Mutating a Minibinder Against RecO

The target is the DNA repair protein RecO from Fusobacteriales, possibly a single domain of it.

Target sequence: MIFLRGKGIIIAKKDIEEADRYITIFMEDYGKVSTVIKGIRKSKKRDKTAVDILSLTDFQFYKKNDSLIISNFSTVKDYIGIKSDIDKINIAFYIFSILNQILVENGRNRKIYEVLEKTLDYLNTSNDERKNYLLILFFLNTLIKEEGISLEDNSNMEELQVVVETQRKVEIDDNVKRILQYLFEDNLKVVINDEKYKINYIRKAILVLENYINFHLDTNINAQKILWGALLW

Starting binder sequence: MLRFLREYLRAIMENYSLIAEGGDELLDELAREFAEIREDEEAGALSPEERRALRRRVFARYYARFRALDAREGR

Folding the sequences together gives this model.
């Protein structure tokens, strides 16, 4: 029996049966993988937080037919700085909700994985709320590029406006438009360095890209439900 | 209002919770603390910045309590 090793970020879980856990892992080298960890919820020896959402975990596994069977695991990063901060949790879960809808089973995408790990690393220690929301914009644009629906080739704010108007009415004022233009030009540093681009404009830009993704990828991503709830309370 | 806050917090904590037993009481306490913080802001006793900072500090305290409860169950 040949064992393989790889690291991944757990992006979903569901406790099942008496003692088992179904997990979805975004693996660096193997894409999105779902599997069951038998007995984990009643295990006294194994660290079940290593197979909980928002954990970067190193796995030892083998393939059986079309399934990956986990034989061993250990935590690489626990992201406690995110887990203890409700605003950061919401950002991570928003991103995970997107990945769970978009990532193809067993379809490797190292670019998305690298950006995800860097995003979580930044969030884990960040004290800059505004930059945290800009990271969401950067992540969404990365997805748009990797899914082949890049706006760069169209460079067309009218297309964005049409998409937004068909799904959700979000105003695209001048500041939101400029943020998105800088984002598409890979020049988000301009937004970072200019405090006139307040968080409310960044949030609207996120909604614009969310609508665009939902329209083109037929997804149901919902920042209002997941991300903005913490701001209301 | 308190019911919607509890549902929101429950959804978050379900992704962390390894403990079903006893966690509902902590969730109720957390929801009440969040509701009180919002009431203080609406009454002008807290700025939006102060509300966010206090909410973050309260959540971190309850996260630690959820972790401690899970550890007592013999992880």

All structures and binding effects described here are predicted by computation rather than measured in a laboratory.

Step 1. The template, meaning the best design so far, is initially the starting binder. In E14D+A60S, the original Glu14 grazes the target's Lys13 and Ala60 rests against its Ser84. The variant comes out level in the prediction, so the template stays. Asp14 makes a backbone hydrogen bond with Lys13 and Ser60 still meets Ser84, suggesting that these conservative mutations disturb little.

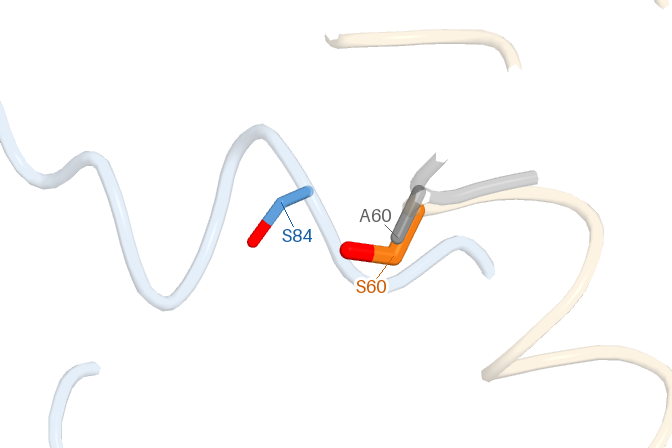
A60S beside target Ser84, with the old side chain gray, the new one orange and the target blue. Throughout, dashed lines are the polar contacts of just the one model drawn; the text follows the consensus of the predictions, so the two can differ.

Step 2. R52A+R56E replaces two arginines on the binder's third helix: Arg52 forms a salt bridge with the target's Glu129, and Arg56 with its Asp85 and Asp87. The pair comes out far behind in the prediction and is dropped. No reliable binding arrangement emerges. Removing both positive charges while bringing a negative one toward this acidic patch is a plausible cause.

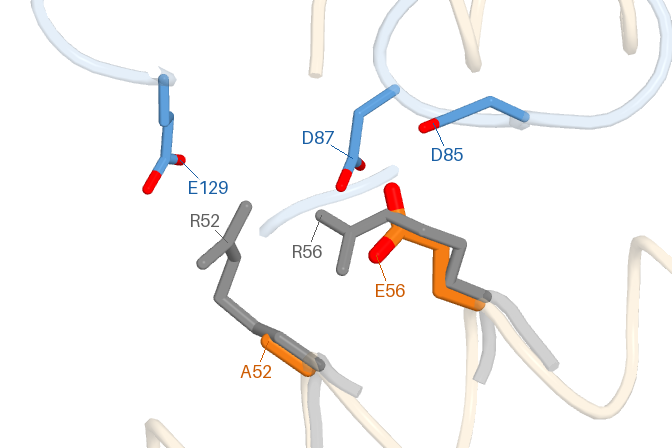
R52A+R56E overlaid on the template's pose, with target Asp85, Asp87 and Glu129.

Step 3. L5F+R56Q changes Leu5, which lies against the target's Trp233, and again the salt-bridging Arg56. The prediction puts this variant behind the template, which is kept. Its placement on the target is uncertain. The larger ring at 5 or the lost charge at 56 could be responsible.

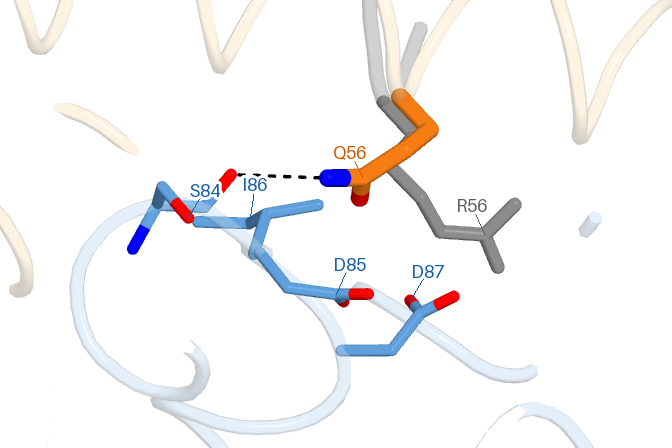
R56Q near target Ser84, Asp85, Ile86 and Asp87.

Step 4. R52W+R56I puts hydrophobic residues in place of the arginines paired with the target's Glu129, Asp85 and Asp87. It comes out far behind in the prediction and is discarded. The model finds no convincing fit, perhaps because bulky nonpolar groups would shield the carboxylates from water without offering them polar partners.

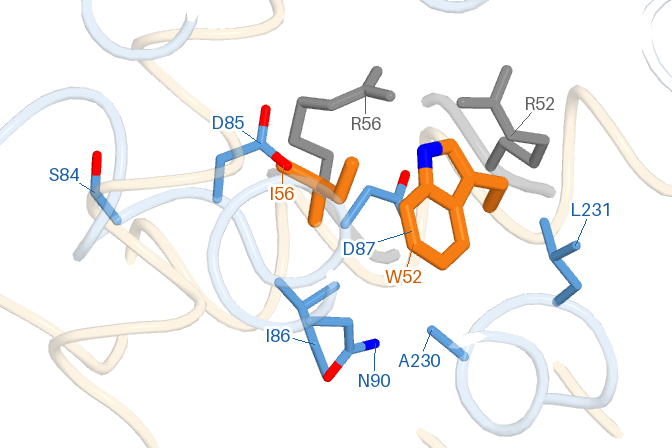
R52W+R56I overlaid on the template's pose, with target residues including Asp85, Ile86 and Asp87.

Step 5. Y8A+D70F alters Tyr8 on the first helix, which hydrogen-bonds to the target's Asn90 and touches Ala230, and Asp70 on the third, which pairs with the target's Lys48. In the prediction it falls far behind, and the template stands. No dependable pose is found. Each mutation removes a polar interaction and alanine also leaves a gap, so either may contribute.

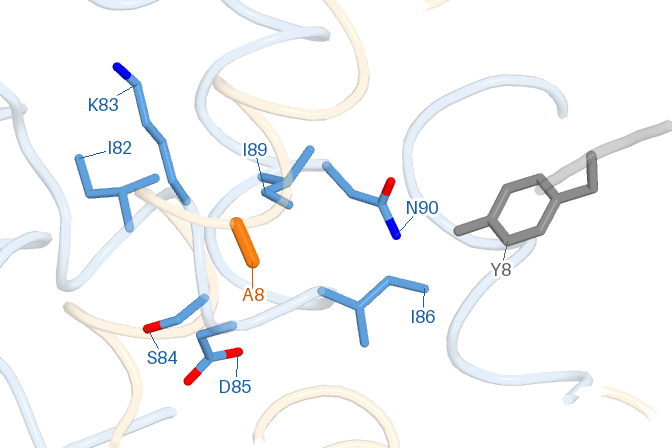
Y8A overlaid on the template's pose, with target residues including Ile86, Ile89 and Asn90.

Step 6. L5Y+F59L changes Leu5, next to the target's Trp233, and Phe59, whose ring covers its Ser84, Asp85, Ile86 and Ile89. The variant comes out far behind in the prediction and is set aside. Its binding position is unresolved. Leucine may be too small to cover that surface, although tyrosine at 5 could also interfere.

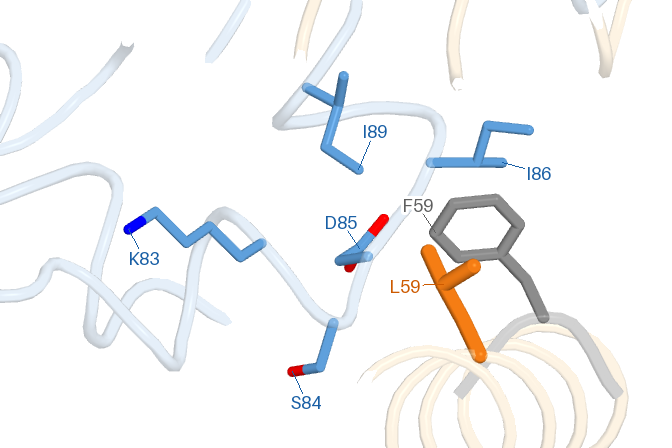
F59L with target Lys83, Ser84, Asp85, Ile86 and Ile89.

Step 7. In A11Y+N15Q+P48E, neither Ala11 nor Pro48 has a lasting target contact, while Asn15 touches the target's Ile53 and Phe93 and makes a backbone hydrogen bond with Lys13. The combination comes out far ahead in the prediction and becomes the template. Tyr11 now reaches Phe93, Gln15 preserves the asparagine's contacts, and Glu48 just brushes the target's Arg203. Binder Arg56 gains a salt bridge to Glu129, while Met1 and Leu5 leave Trp233. The added aromatic packing is an attractive explanation, but the three mutations cannot be separated.

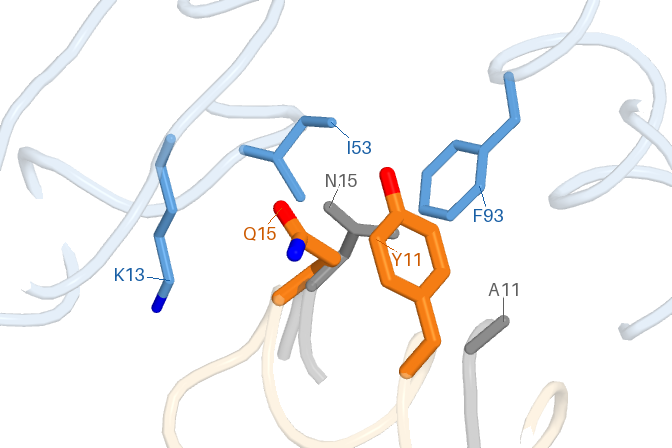
A11Y+N15Q with target Lys13, Ile53 and Phe93.

Step 8. E48R+R52L+R56N replaces Glu48, near the target's Arg203, and the two arginines that now bridge to its Glu129 and Asp87. The prediction is about even, so the template is retained. Arg48 sits near the like-charged Arg203 and Leu52 loses touch with the target, but Asn56 hydrogen-bonds to Asp85 and the Ile86 backbone. These bonds may compensate, and on this template the arginines appear replaceable.

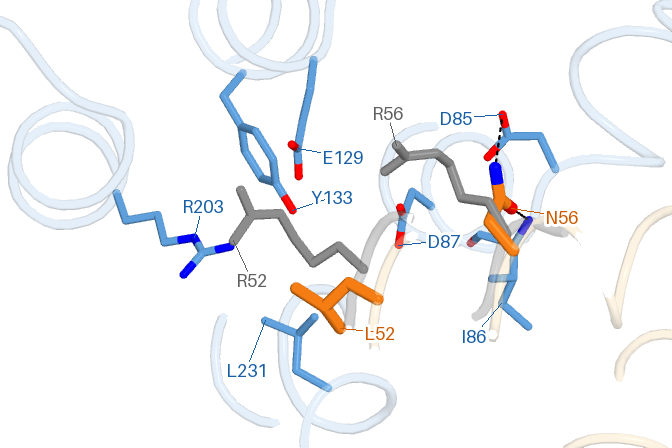
R52L+R56N with target residues including Asp85, Ile86, Asp87 and Glu129.

Step 9. E14L+R38K changes Glu14, which has a backbone hydrogen bond with the target's Lys13, and Arg38 on the second helix, which leans on its Leu231. The variant comes out behind in the prediction and is not kept. Leu14 retains the bond, and Lys38 moves to Leu232 and Trp233. Binder Tyr11 loses Phe93 and Gln15 loses Ile53, which may account for the decline despite packing gained elsewhere.

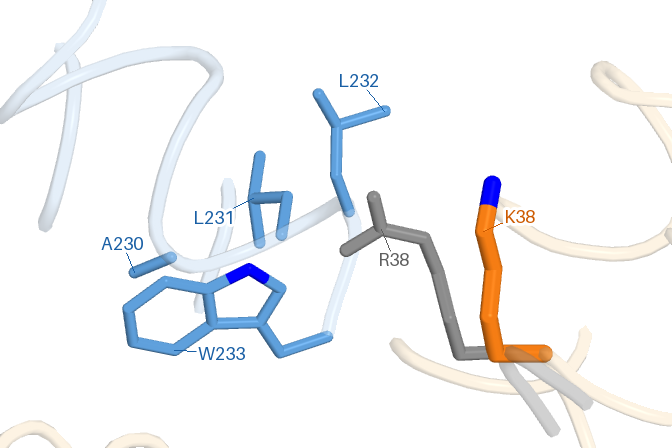
R38K with target Ala230, Leu231, Leu232 and Trp233.

Step 10. Y16L+F34W shrinks Tyr16, which touches the target's Ile53, Lys83 and Ile89, and enlarges Phe34, which touches its Ile86. This pair comes out ahead in the prediction and is the new template. Leu16 keeps only Lys83, whereas Trp34 spans Ile86, Leu231 and Trp233. Binder Tyr8 and Ile12 also settle against Ile86. Better burial of that isoleucine may outweigh the contacts given up, though neither mutation is tested alone.

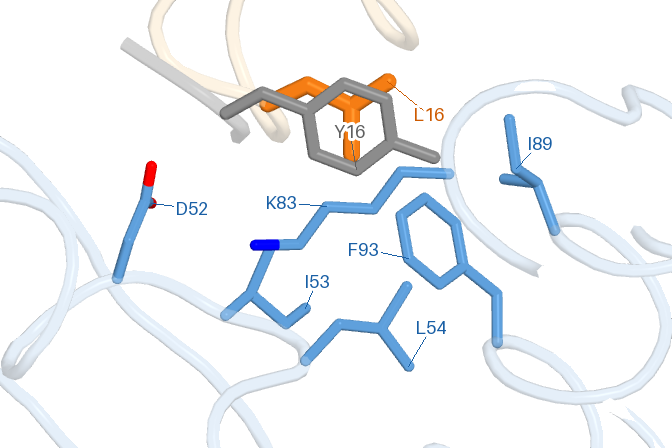
Y16L with target residues including Ile53, Lys83, Ile89 and Phe93.

Step 11. In R38Y+Y63F, Arg38 starts out against the target's Trp233 and hydrogen-bonded to the Leu232 backbone, while Tyr63 lies on its Lys83 and Ser84. The prediction places the variant ahead, and both mutations are carried forward. Tyr38 packs against Leu232, Phe63 adds the target's Ile80 to the tyrosine's contacts, and binder Arg67 reaches Ile80 too. The benefit probably comes from matching aromatic rings to these nonpolar side chains.

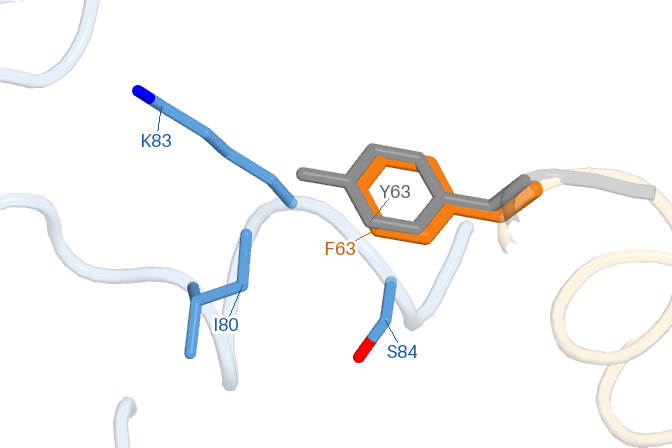
Y63F with target Ile80, Lys83 and Ser84.

Step 12. R10K+A45R+F59W changes Arg10 and Ala45, neither consistently touching the target, along with Phe59, which covers its Ser84, Asp85, Ile86 and Ile89. The variant ties approximately with the template in the prediction and does not replace it. Lys10 and Arg45 remain off the interface. Trp59 covers the same surface and hydrogen-bonds to the target's Lys83 backbone, so there seems to be room for a larger ring.

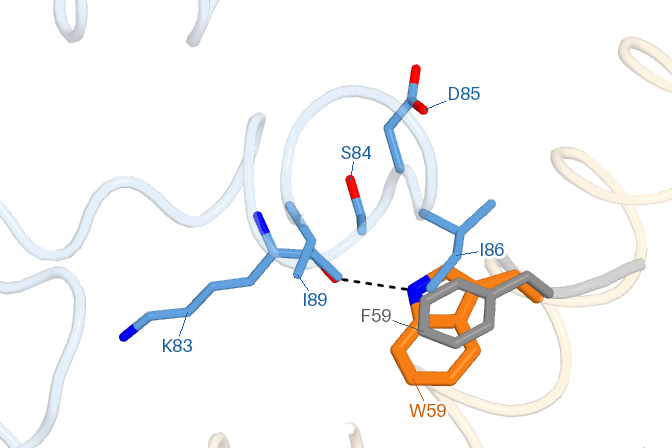
F59W with target Lys83, Ser84, Asp85, Ile86 and Ile89.

Step 13. R32E+F59W pairs the same replacement of Phe59 with a charge reversal at Arg32, which lies away from the interface. Again the prediction comes out level and the template stays. Glu32 makes no stable target contact, and Trp59 repeats its packing and hydrogen bond. That bond apparently adds little, perhaps because it only replaces one to water.

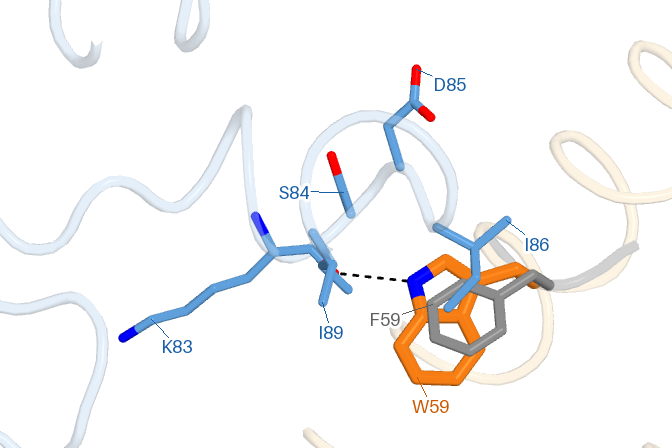
F59W in this variant, with target Lys83 through Ile86 and Ile89.

Step 14. S17Y+A60T changes Ser17, a loop residue hydrogen-bonded to the target's Lys13, Arg21 and Asp52, and Ala60, which scarcely meets its Ser84. The pair comes out far behind in the prediction and is dropped. Tyr17 merely rests on Asp52, Thr60 hydrogen-bonds to the Ser84 backbone, and binder Arg51 loses its bond to the Trp233 backbone. Loss of the serine's polar network is the likeliest cause, though threonine may contribute.

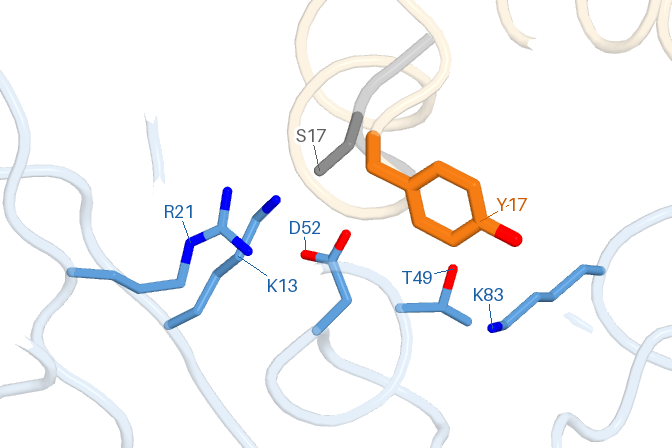
S17Y with target residues including Lys13, Arg21 and Asp52.

Step 15. F59M+A60Y replaces Phe59, spread over the target's Ser84, Asp85, Ile86 and Ile89, and its small neighbor Ala60, at the edge of Ser84. The variant lands far behind in the prediction, leaving the template in place. Met59 touches only Ile86, while Tyr60 lies on Ser84 and Asp85 and hydrogen-bonds to the Ser84 backbone. The whole binder shifts, suggesting that a ring at 60 cannot stand in for one at 59.

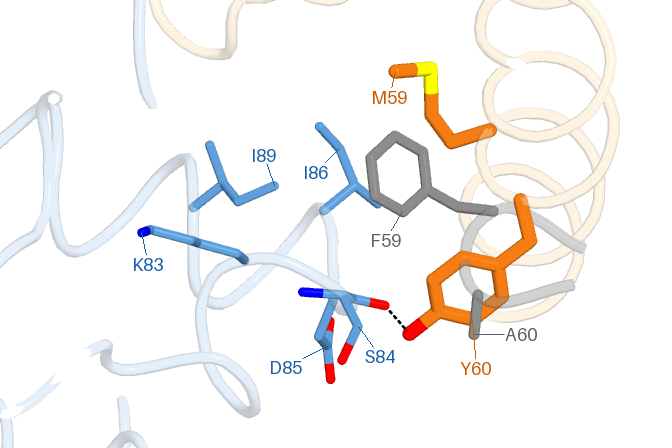
F59M+A60Y with target Lys83, Ser84, Asp85, Ile86 and Ile89.

Step 16. S17D+F59M changes Ser17, bonded to the target's Lys13, Arg21 and Asp52, and once more the ring of Phe59. It comes out far behind in the prediction and is not adopted. Asp17 forms salt bridges with Lys13 and Arg21 but sits close to the target's Asp15 and Asp52. Met59 again reaches only Ile86, and binder Phe63 loses Ile80 and Lys83. Charge repulsion and thinner packing could each explain the result.

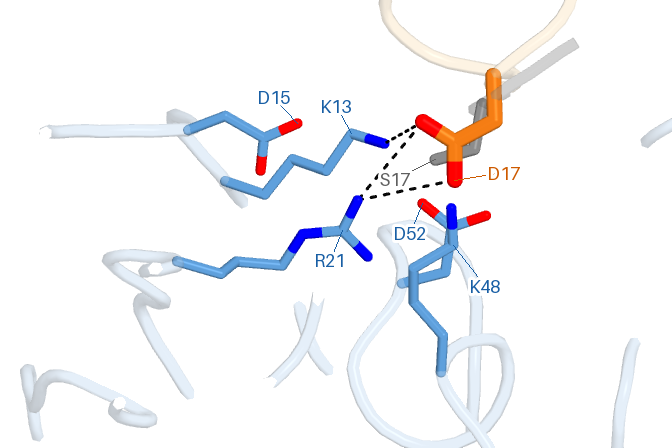
S17D with target residues including Lys13, Asp15, Arg21 and Asp52.

The best design overall is the template from step 11, carrying A11Y+N15Q+Y16L+F34W+R38Y+P48E+Y63F. It comes out far ahead of the starting binder in the prediction, with a confidently modelled interface.

Final binder sequence: MLRFLREYLRYIMEQLSLIAEGGDELLDELAREWAEIYEDEEAGALSEEERRALRRRVFARYFARFRALDAREGR

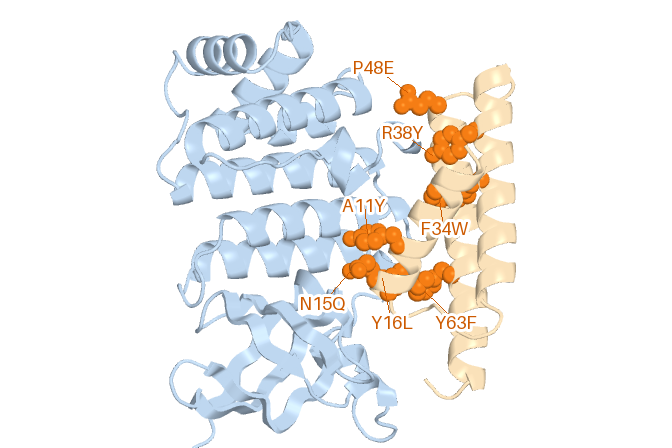
The final complex, with the target pale blue, the binder pale orange and side chains that differ from the start as orange spheres.

For this target, the predictions favor broad hydrophobic coverage bordered by polar contacts. Binder Tyr8, Ile12, Trp34 and Phe59 surround the target's Ile86, with Tyr8 also hydrogen-bonding to Asn90. Binder Tyr11, Ile12 and Gln15 cover Phe93, while Phe63 meets Ile80 and Tyr38 meets Leu232. Position 59 appears to need an aromatic ring: phenylalanine and tryptophan perform alike, whereas every variant with leucine or methionine falls far behind.

At the edges, the predictions favor a small, neutral hydrogen-bonding residue at binder position 17, facing the target's mixed charges at Lys13, Arg21 and Asp52, and alanine or serine at 60. Binder Arg52, Arg55 and Arg56 complement the acidic patch around Asp87 and Glu129, although a variant with Leu52 and a hydrogen-bonding Asn56 holds level. The changes to avoid are acidic or hydrophobic residues at 56, bulk or negative charge at 17, and loss of the rings at 8 and 59. Because every step combines mutations, these preferences for individual positions remain inferences.